Designing a minibinder for an anti-sigma factor antagonist

The target is an anti-sigma factor antagonist from Saprospirales: MNLNYSLAEKDGIQVLQIKDLLSEHANREIIKAVEHKLREGYASFVVDLAAVEYMNSVGLNFLLTMRARSTESGGGLVVANVSEKVKSLLDMTKLTPMFVMSTSVEQALQKVQQN

The starting binder, our first parent, has 71 residues: SIVDKIRRRFAEQLEKNGLSEDLFTFTVAQDGNGNVFNFLPFKDDVPEEETEEILDIMFAVFVEVIEEEEQ

Structure prediction before any mutation:
Amino acid sequence: MNLNYSLAEKDGIQVLQIKDLLSEHANREIIKAVEHKLREGYASFVVDLAAVEYMNSVGLNFLLTMRARSTESGGGLVVANVSEKVKSLLDMTKLTPMFVMSTSVEQALQKVQQN
Amino acid sequence: SIVDKIRRRFAEQLEKNGLSEDLFTFTVAQDGNGNVFNFLPFKDDVPEEETEEILDIMFAVFVEVIEEEEQ
């Protein structure tokens, strides 16, 4: 059992709760779990960052990888509970337009289903 | 194109820093809304510190090119 993340289904959408995104090696294990869900037929994901206070380039690459995998499978990605520090990083790196964001997992589930 | 600029500059910066392109696969493209994005899956044996260095370069190049296009 991995305590750094959890992945659970809600309404046909995979909800990924993450404790941190600072290790590329650890993040790769999350991507492997996501790829397994994609092979099971899921395509849309919510990434819940409520526990993630800040990120670096490693976390940015993870979010972009998640977006690419969802898009390739015909689904969408919504990032929920983005902290002020993480939002600032997205703004500084010009990546904010790439992501649909929400203030809660419930809102994210509604947004990801809207296409 | 903006994608070509990013590819070229990223390759140049990796070379200047003595970093190998053999460590990863690099994707840079535009989506259907015209947004430019990039991401980079690493191979299994890349040390953590090297992954962060490469990604810092990738995003620095991305920002530089996007800012030029905004002018």

All structures and binding outcomes here are computed predictions that only experiments could confirm.

The first round is p.Leu40Phe/p.Glu70Tyr. In the binder, the backbone of loop residue Leu40 hydrogen-bonds to target Asn61, and Glu70, on the second helix, forms a salt bridge with target Lys94. Should this variant bind worse than the parent? Yes, it is predicted to. Phe40 only grazes target Asn61 and Thr65, Tyr70 finds no lasting partner, and binder Lys43 loses its backbone bond to target Arg28. The lost polar links probably matter, though neither swap can be blamed alone.

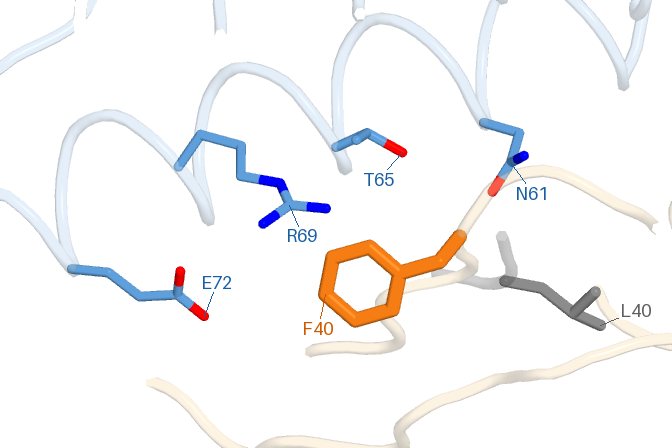
The p.Leu40Phe swap, with the old side chain gray, the new one orange, and target Asn61, Thr65, Arg69 and Glu72 blue. In every panel, a dashed line is a polar contact in that particular model; the text follows the consensus of the predictions, so the two can differ.

Phe59, on the binder's second helix, rests against target Ser57, Leu60, Asn61, Leu64 and Leu95. Does p.Phe59Leu reduce affinity? Yes, it reduces the predicted affinity. Leucine reaches only Ser57 and Leu60 of that patch, which suggests that it is suitably hydrophobic but too small to cover the surface.

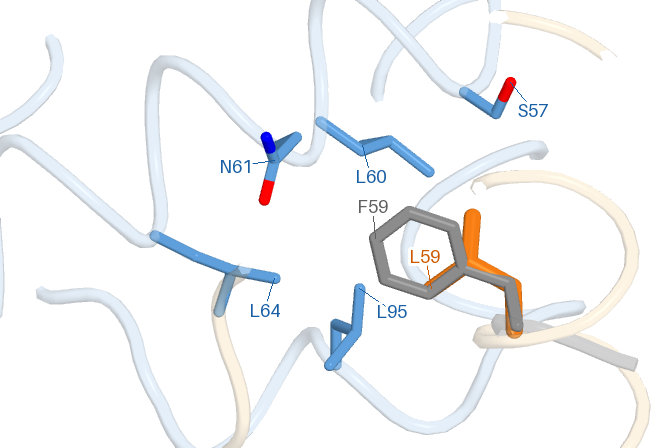
The p.Phe59Leu swap among target Ser57, Leu60, Asn61, Leu64 and Leu95.

In p.Leu40Asp/p.Val63Glu, acids replace binder Leu40, whose backbone bonds to target Asn61, and binder Val63, which meets target Thr93 from the second helix. Keep or toss? Toss; modelled binding worsens greatly. The variant cannot be placed reliably on the target, so there are no new contacts to read. One possible cause is the cost of taking charged groups out of water at the interface.

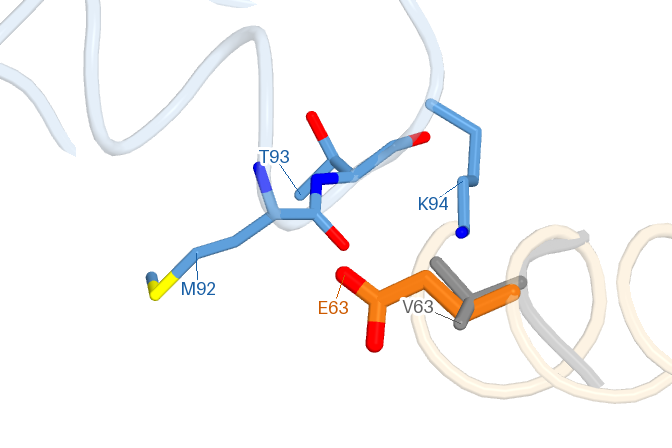
The p.Val63Glu swap, laid onto the parent's pose, near target Met92, Thr93 and Lys94.

On the binder's second helix, Leu55 touches target Ser57, Val58 and Asn61, while binder Phe59 covers the neighboring leucine patch. Is p.Leu55Met/p.Phe59Lys a help, a hindrance or neither? A large hindrance to predicted binding. No dependable arrangement of the complex emerges. A charged lysine facing hydrophobic side chains is the likelier culprit, but the methionine is not tested separately.

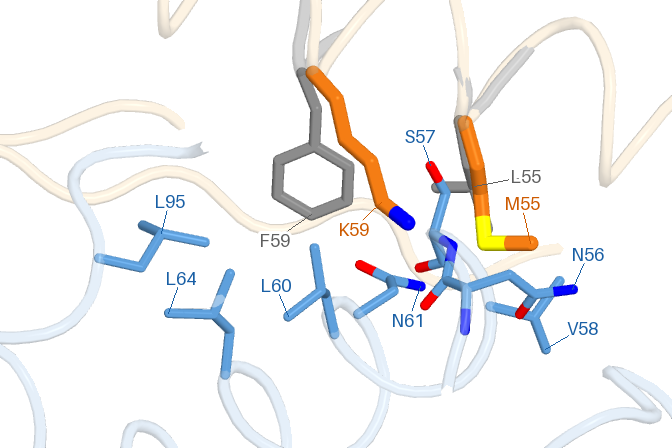
The p.Leu55Met/p.Phe59Lys swaps, laid onto the parent's pose, with target Ser57, Val58, Leu60, Asn61, Leu64 and Leu95.

Farther along that helix, binder Phe62 lies against target Lys94 and Leu95. Should p.Phe62Leu bind worse than the parent? No, it is expected to bind about the same, and the parent stays. Leu62 just brushes target Thr93 and Leu95. Binder Glu67 gains a salt bridge to target Lys94, while binder Asp31 loses its bridge to target Arg67. Either these changes offset each other or the phenyl ring contributes little.

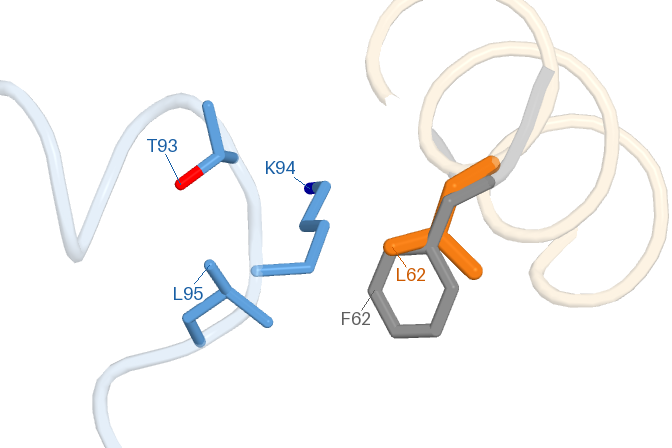
The p.Phe62Leu swap beside target Thr93, Lys94 and Leu95.

In the binder's loop, Phe42 leans on target Glu24. Does p.Phe42His lower affinity? Yes, the computed affinity falls. His42 makes only a glancing contact with target Arg28, and the backbone bonds from binder Leu40 to target Asn61 and from binder Val46 to target His25 disappear. Phenylalanine may therefore help hold the loop in a shape that lets its backbone meet the target.

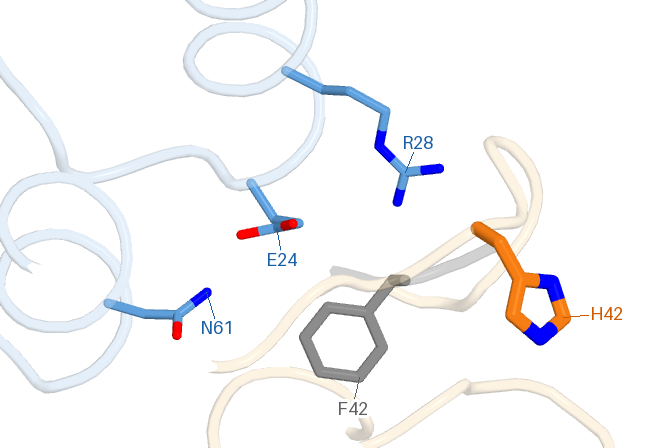
The p.Phe42His swap with target Glu24, Arg28 and Asn61.

In the same loop, binder Asp44 holds target Arg28 through a salt bridge and a backbone hydrogen bond, and binder Val46 has its backbone bond to target His25. Would you keep or toss p.Asp44Trp/p.Val46Gln? Toss; predicted binding is far worse. Trp44 lies against that arginine and the Gln46 backbone bonds to it, but neither offers a negative charge. The binder also shifts, and its strands trade contacts, losing the salt bridge to target Arg67 among others. The new contacts seem a poor exchange for the charge pairs.

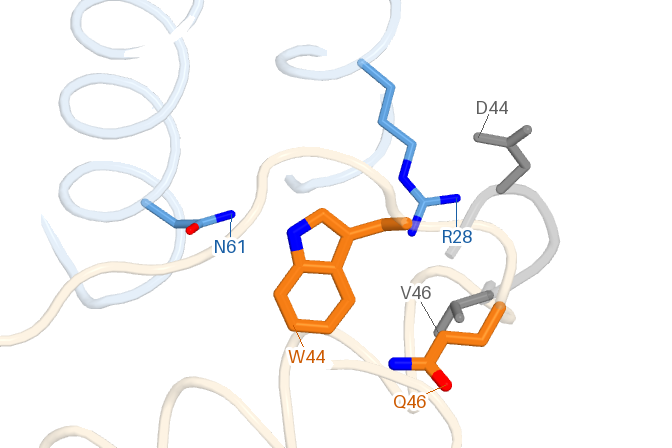
The p.Asp44Trp/p.Val46Gln swaps near target Arg28 and Asn61, with the parent laid onto the new pose.

Asp56, on the binder's second helix, hydrogen-bonds to target Ser57. What is your verdict on p.Asp56Leu: help, hindrance or neither? A major hindrance in the model. Leu56 hardly reaches the serine, and binder Glu52 loses touch with target Val58. A leucine side chain cannot accept a hydrogen bond, so this spot probably needs a polar partner.

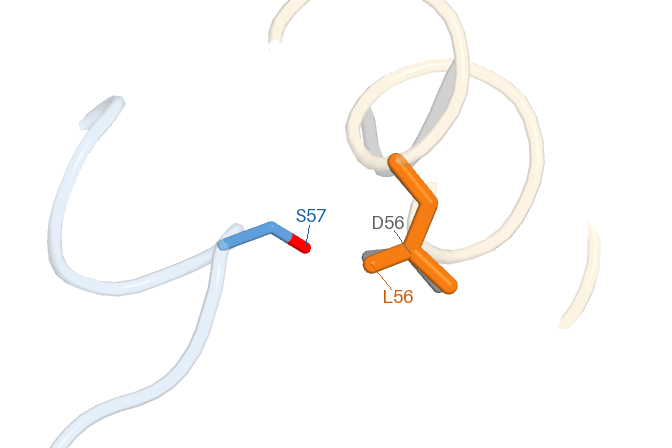
The p.Asp56Leu swap next to target Ser57.

The swaps p.Asn35Tyr/p.Phe59Leu alter binder Asn35, which touches target Met98 from the second strand, and binder Phe59 on the leucine patch. Should the pair bind worse than the parent? Yes, far worse by prediction. Leu59 again reaches only target Ser57 and Leu60, and Tyr35 skims target Arg67 and Met98. The binder shifts, losing its Leu40 backbone bond and the contact between its Phe39 and target Ala68. Since p.Phe59Leu alone costs less, the bulky tyrosine appears to add harm.

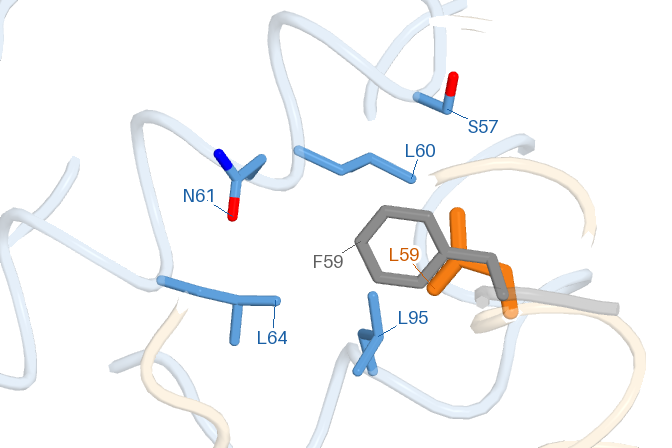
The p.Phe59Leu swap of this pair, with target Ser57, Leu60, Asn61, Leu64 and Leu95.

With p.Phe59Trp, a larger ring replaces the one covering target Leu60, Leu64 and Leu95. Does it reduce affinity? Yes, predicted affinity drops steeply. Trp59 keeps those leucines and Ser57 and trades target Asn61 for Thr93, but binder Asp31, Phe39 and Glu52 lose contacts with target Arg67, Leu64 and Val58, respectively. The extra bulk may prop the surfaces apart, making tryptophan too large where leucine seems too small.

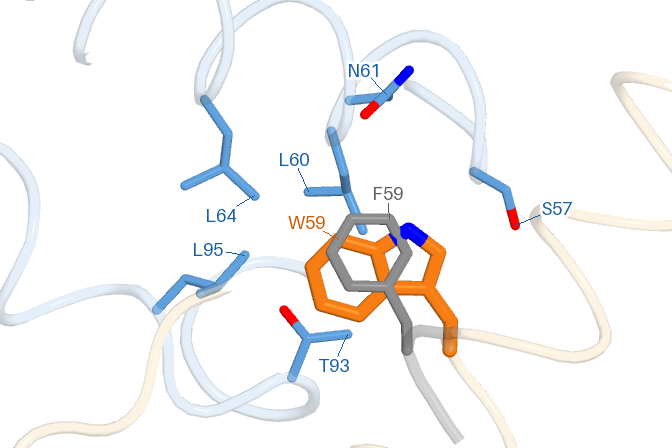
The p.Phe59Trp swap among target Ser57, Leu60, Asn61, Leu64, Thr93 and Leu95.

The swap p.Phe62His puts a polar ring where binder Phe62 meets target Lys94 and Leu95. Keep or toss? Keep; predicted binding improves, and this variant becomes the parent. His62 still touches target Leu95 and adds a hydrogen bond to the backbone of target Thr93. Neither phenylalanine nor leucine can make that bond with its side chain, which plausibly explains the gain.

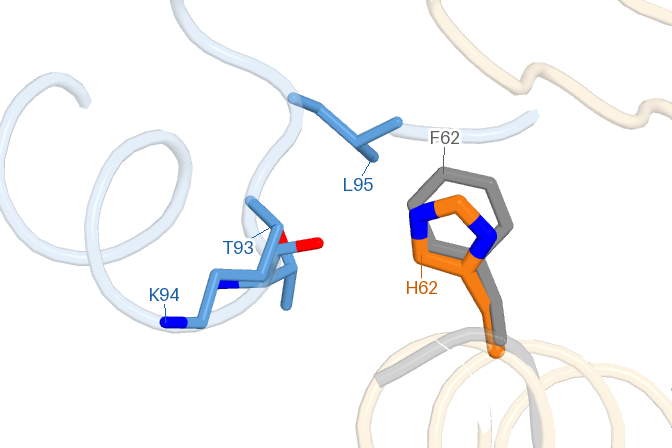
The p.Phe62His swap beside target Thr93, Lys94 and Leu95.

Binder Leu55 sits against target Ser57, Val58 and Asn61. Does p.Leu55Tyr help, hinder or do neither? It hinders predicted binding. Tyr55 retains those neighbors, reaches target Glu24, and hydrogen-bonds to both Glu24 and Asn61. The contacts do not explain the decline, and they show that a richer set of interactions need not mean a better fit.

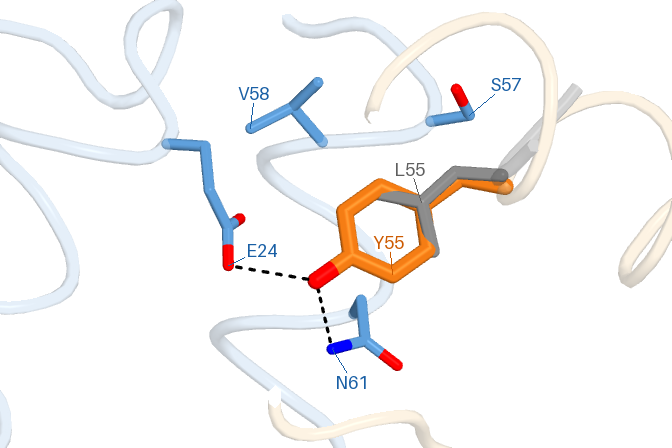
The p.Leu55Tyr swap with target Glu24, Ser57, Val58 and Asn61.

Phe39, on the binder's second strand, contacts target Leu64, Thr65 and Ala68, and Ile66, on its second helix, contacts target Lys94. Should p.Phe39Tyr/p.Ile66Val bind worse than the parent? Yes, it is computed to bind worse. Val66 keeps the lysine contact, while Tyr39 keeps target Thr65 and Ala68 but leaves Leu64. The added hydroxyl may suit this largely nonpolar spot poorly, although this round cannot separate the swaps.

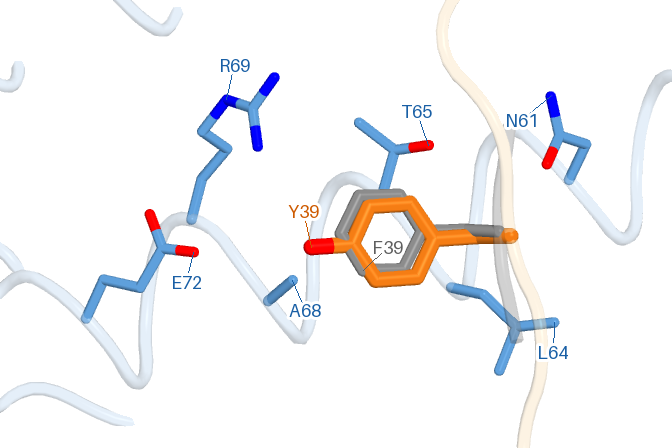
The p.Phe39Tyr swap near target Asn61, Leu64, Thr65, Ala68, Arg69 and Glu72.

The pair p.Phe39Leu/p.Ile66Val shrinks the same binder residues, the first facing target Leu64, Thr65 and Ala68 and the second facing target Lys94. Does it reduce affinity? No, it raises the predicted affinity, and both swaps join His62 in the new parent. Leu39 touches target Leu64 and Ala68, and Val66 stays on the lysine. The gain comes even though binder Asp44 loses its backbone bond to target Arg28 and binder Phe59 leaves target Asn61. Because the previous round also has Val66, leucine evidently outdoes tyrosine at 39, perhaps by being compact and nonpolar. What valine itself contributes remains unknown.

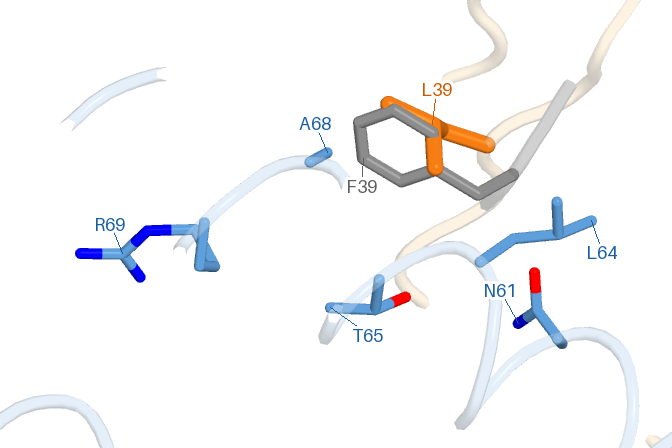
The p.Phe39Leu swap near target Asn61, Leu64, Thr65, Ala68 and Arg69.

Binder Leu39 now rests on target Leu64 and Ala68, and the backbone of binder Lys43 bonds to target Arg28 from the loop. Is p.Leu39Tyr/p.Lys43Pro one to keep or toss? Toss; computed binding worsens sharply. Tyr39 contacts target Thr65 and Ala68 but not Leu64, and Pro43 scarcely meets the arginine. Proline restricts backbone shape and may disturb the loop, though the tyrosine could account for much of the loss.

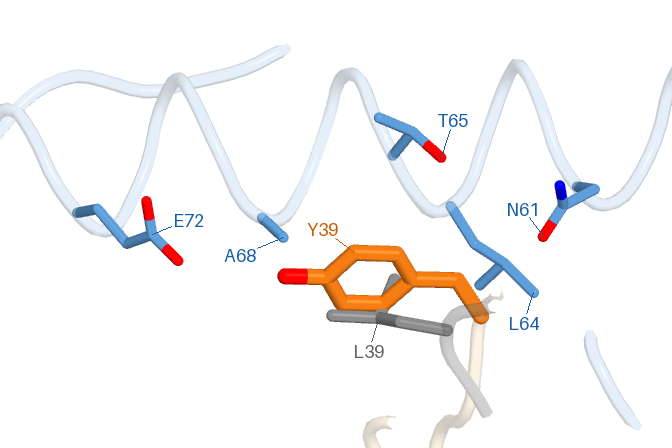
The p.Leu39Tyr swap with target Asn61, Leu64, Thr65, Ala68 and Glu72.

In p.Leu39Tyr/p.Glu69Ala, the leucine on target Leu64 and Ala68 changes along with binder Glu69, a second-helix residue with no stable target contact. Help, hindrance or neither? A large predicted hindrance. Ala69 also stays clear of the target, and this time Tyr39 touches target Leu64, Thr65 and Ala68, so losing Leu64 cannot be the general explanation. Every variant with Tyr39 fares worse, which points to its bulk or hydroxyl, but the contacts do not reveal the cause.

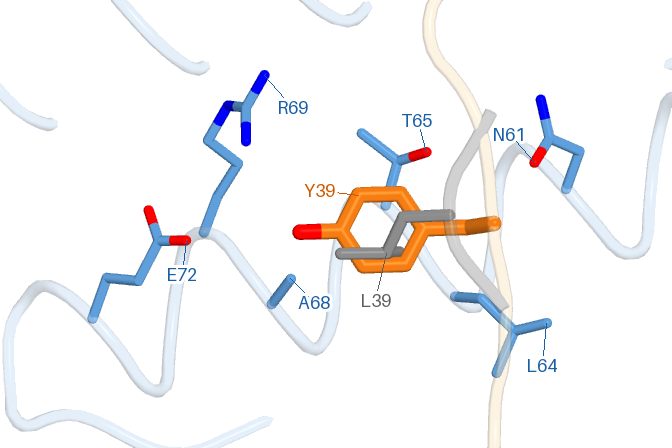
The p.Leu39Tyr swap with target Asn61, Leu64, Thr65, Ala68, Arg69 and Glu72.

Binder Leu19 lies in a loop and has no lasting contact with the target. Should p.Leu19Ile bind worse than the parent? No, the prediction is about the same, and the parent is retained. Ile19 does not engage the target either, so this looks like a conservative change away from the interface.

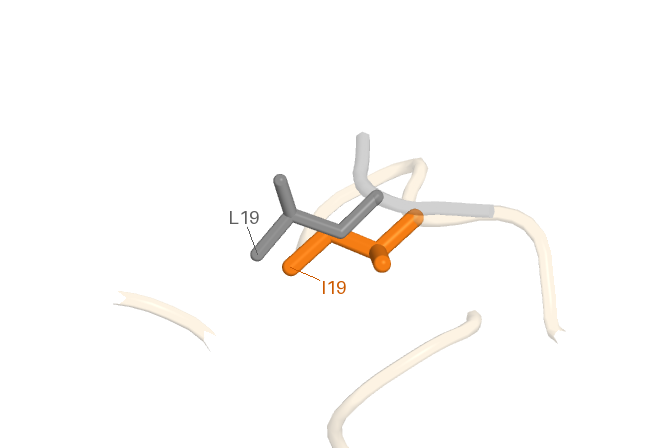
The p.Leu19Ile swap, with no target residue close enough to draw.

The best design overall carries p.Phe39Leu/p.Phe62His/p.Ile66Val and is predicted to bind far better than the start, with a confidently modelled interface: SIVDKIRRRFAEQLEKNGLSEDLFTFTVAQDGNGNVFNLLPFKDDVPEEETEEILDIMFAVHVEVVEEEEQ

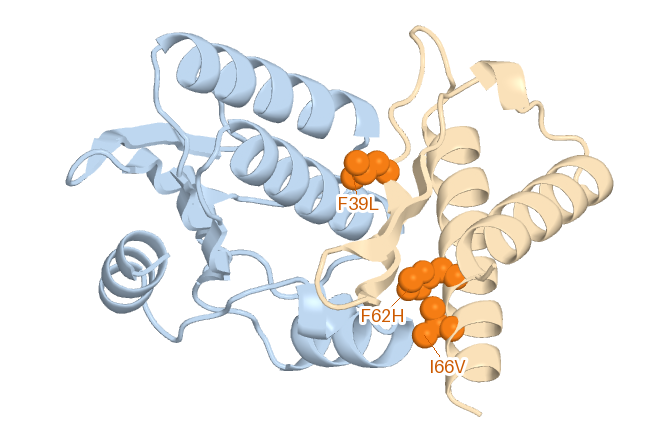
The whole final complex, with the target pale blue, the binder pale orange, and binder Leu39, His62 and Val66 as orange spheres.

For this target, the predictions favor a hydrophobic center of closely matched size. On the binder, that means phenylalanine at 59 against target Leu60, Leu64 and Leu95, leucine at 55 against target Val58 and its neighbors, and leucine at 39 against target Leu64 and Ala68. Beside that center, they favor histidine at binder position 62, which can hydrogen-bond to the backbone of target Thr93, and they accommodate valines at 63 and 66.

They also favor keeping the surrounding polar links: binder Asp56 with target Ser57, and binder Asp31, Asp44 and Glu70 opposite target Arg67, Arg28 and Lys94, though none of those salt bridges is tested alone. Binder Phe42 appears to support the loop's backbone bonds, while binder Glu48 and Glu52, never swapped, bond to target Ser23 through His25 and to Asn56, respectively. The predictions discourage leucine or tryptophan at binder position 59, tyrosine at 35, 39 or 55, new charges in place of hydrophobic interface residues, and swaps that disturb the loop from 40 to 46, with the caution that several of these lessons rest on paired swaps.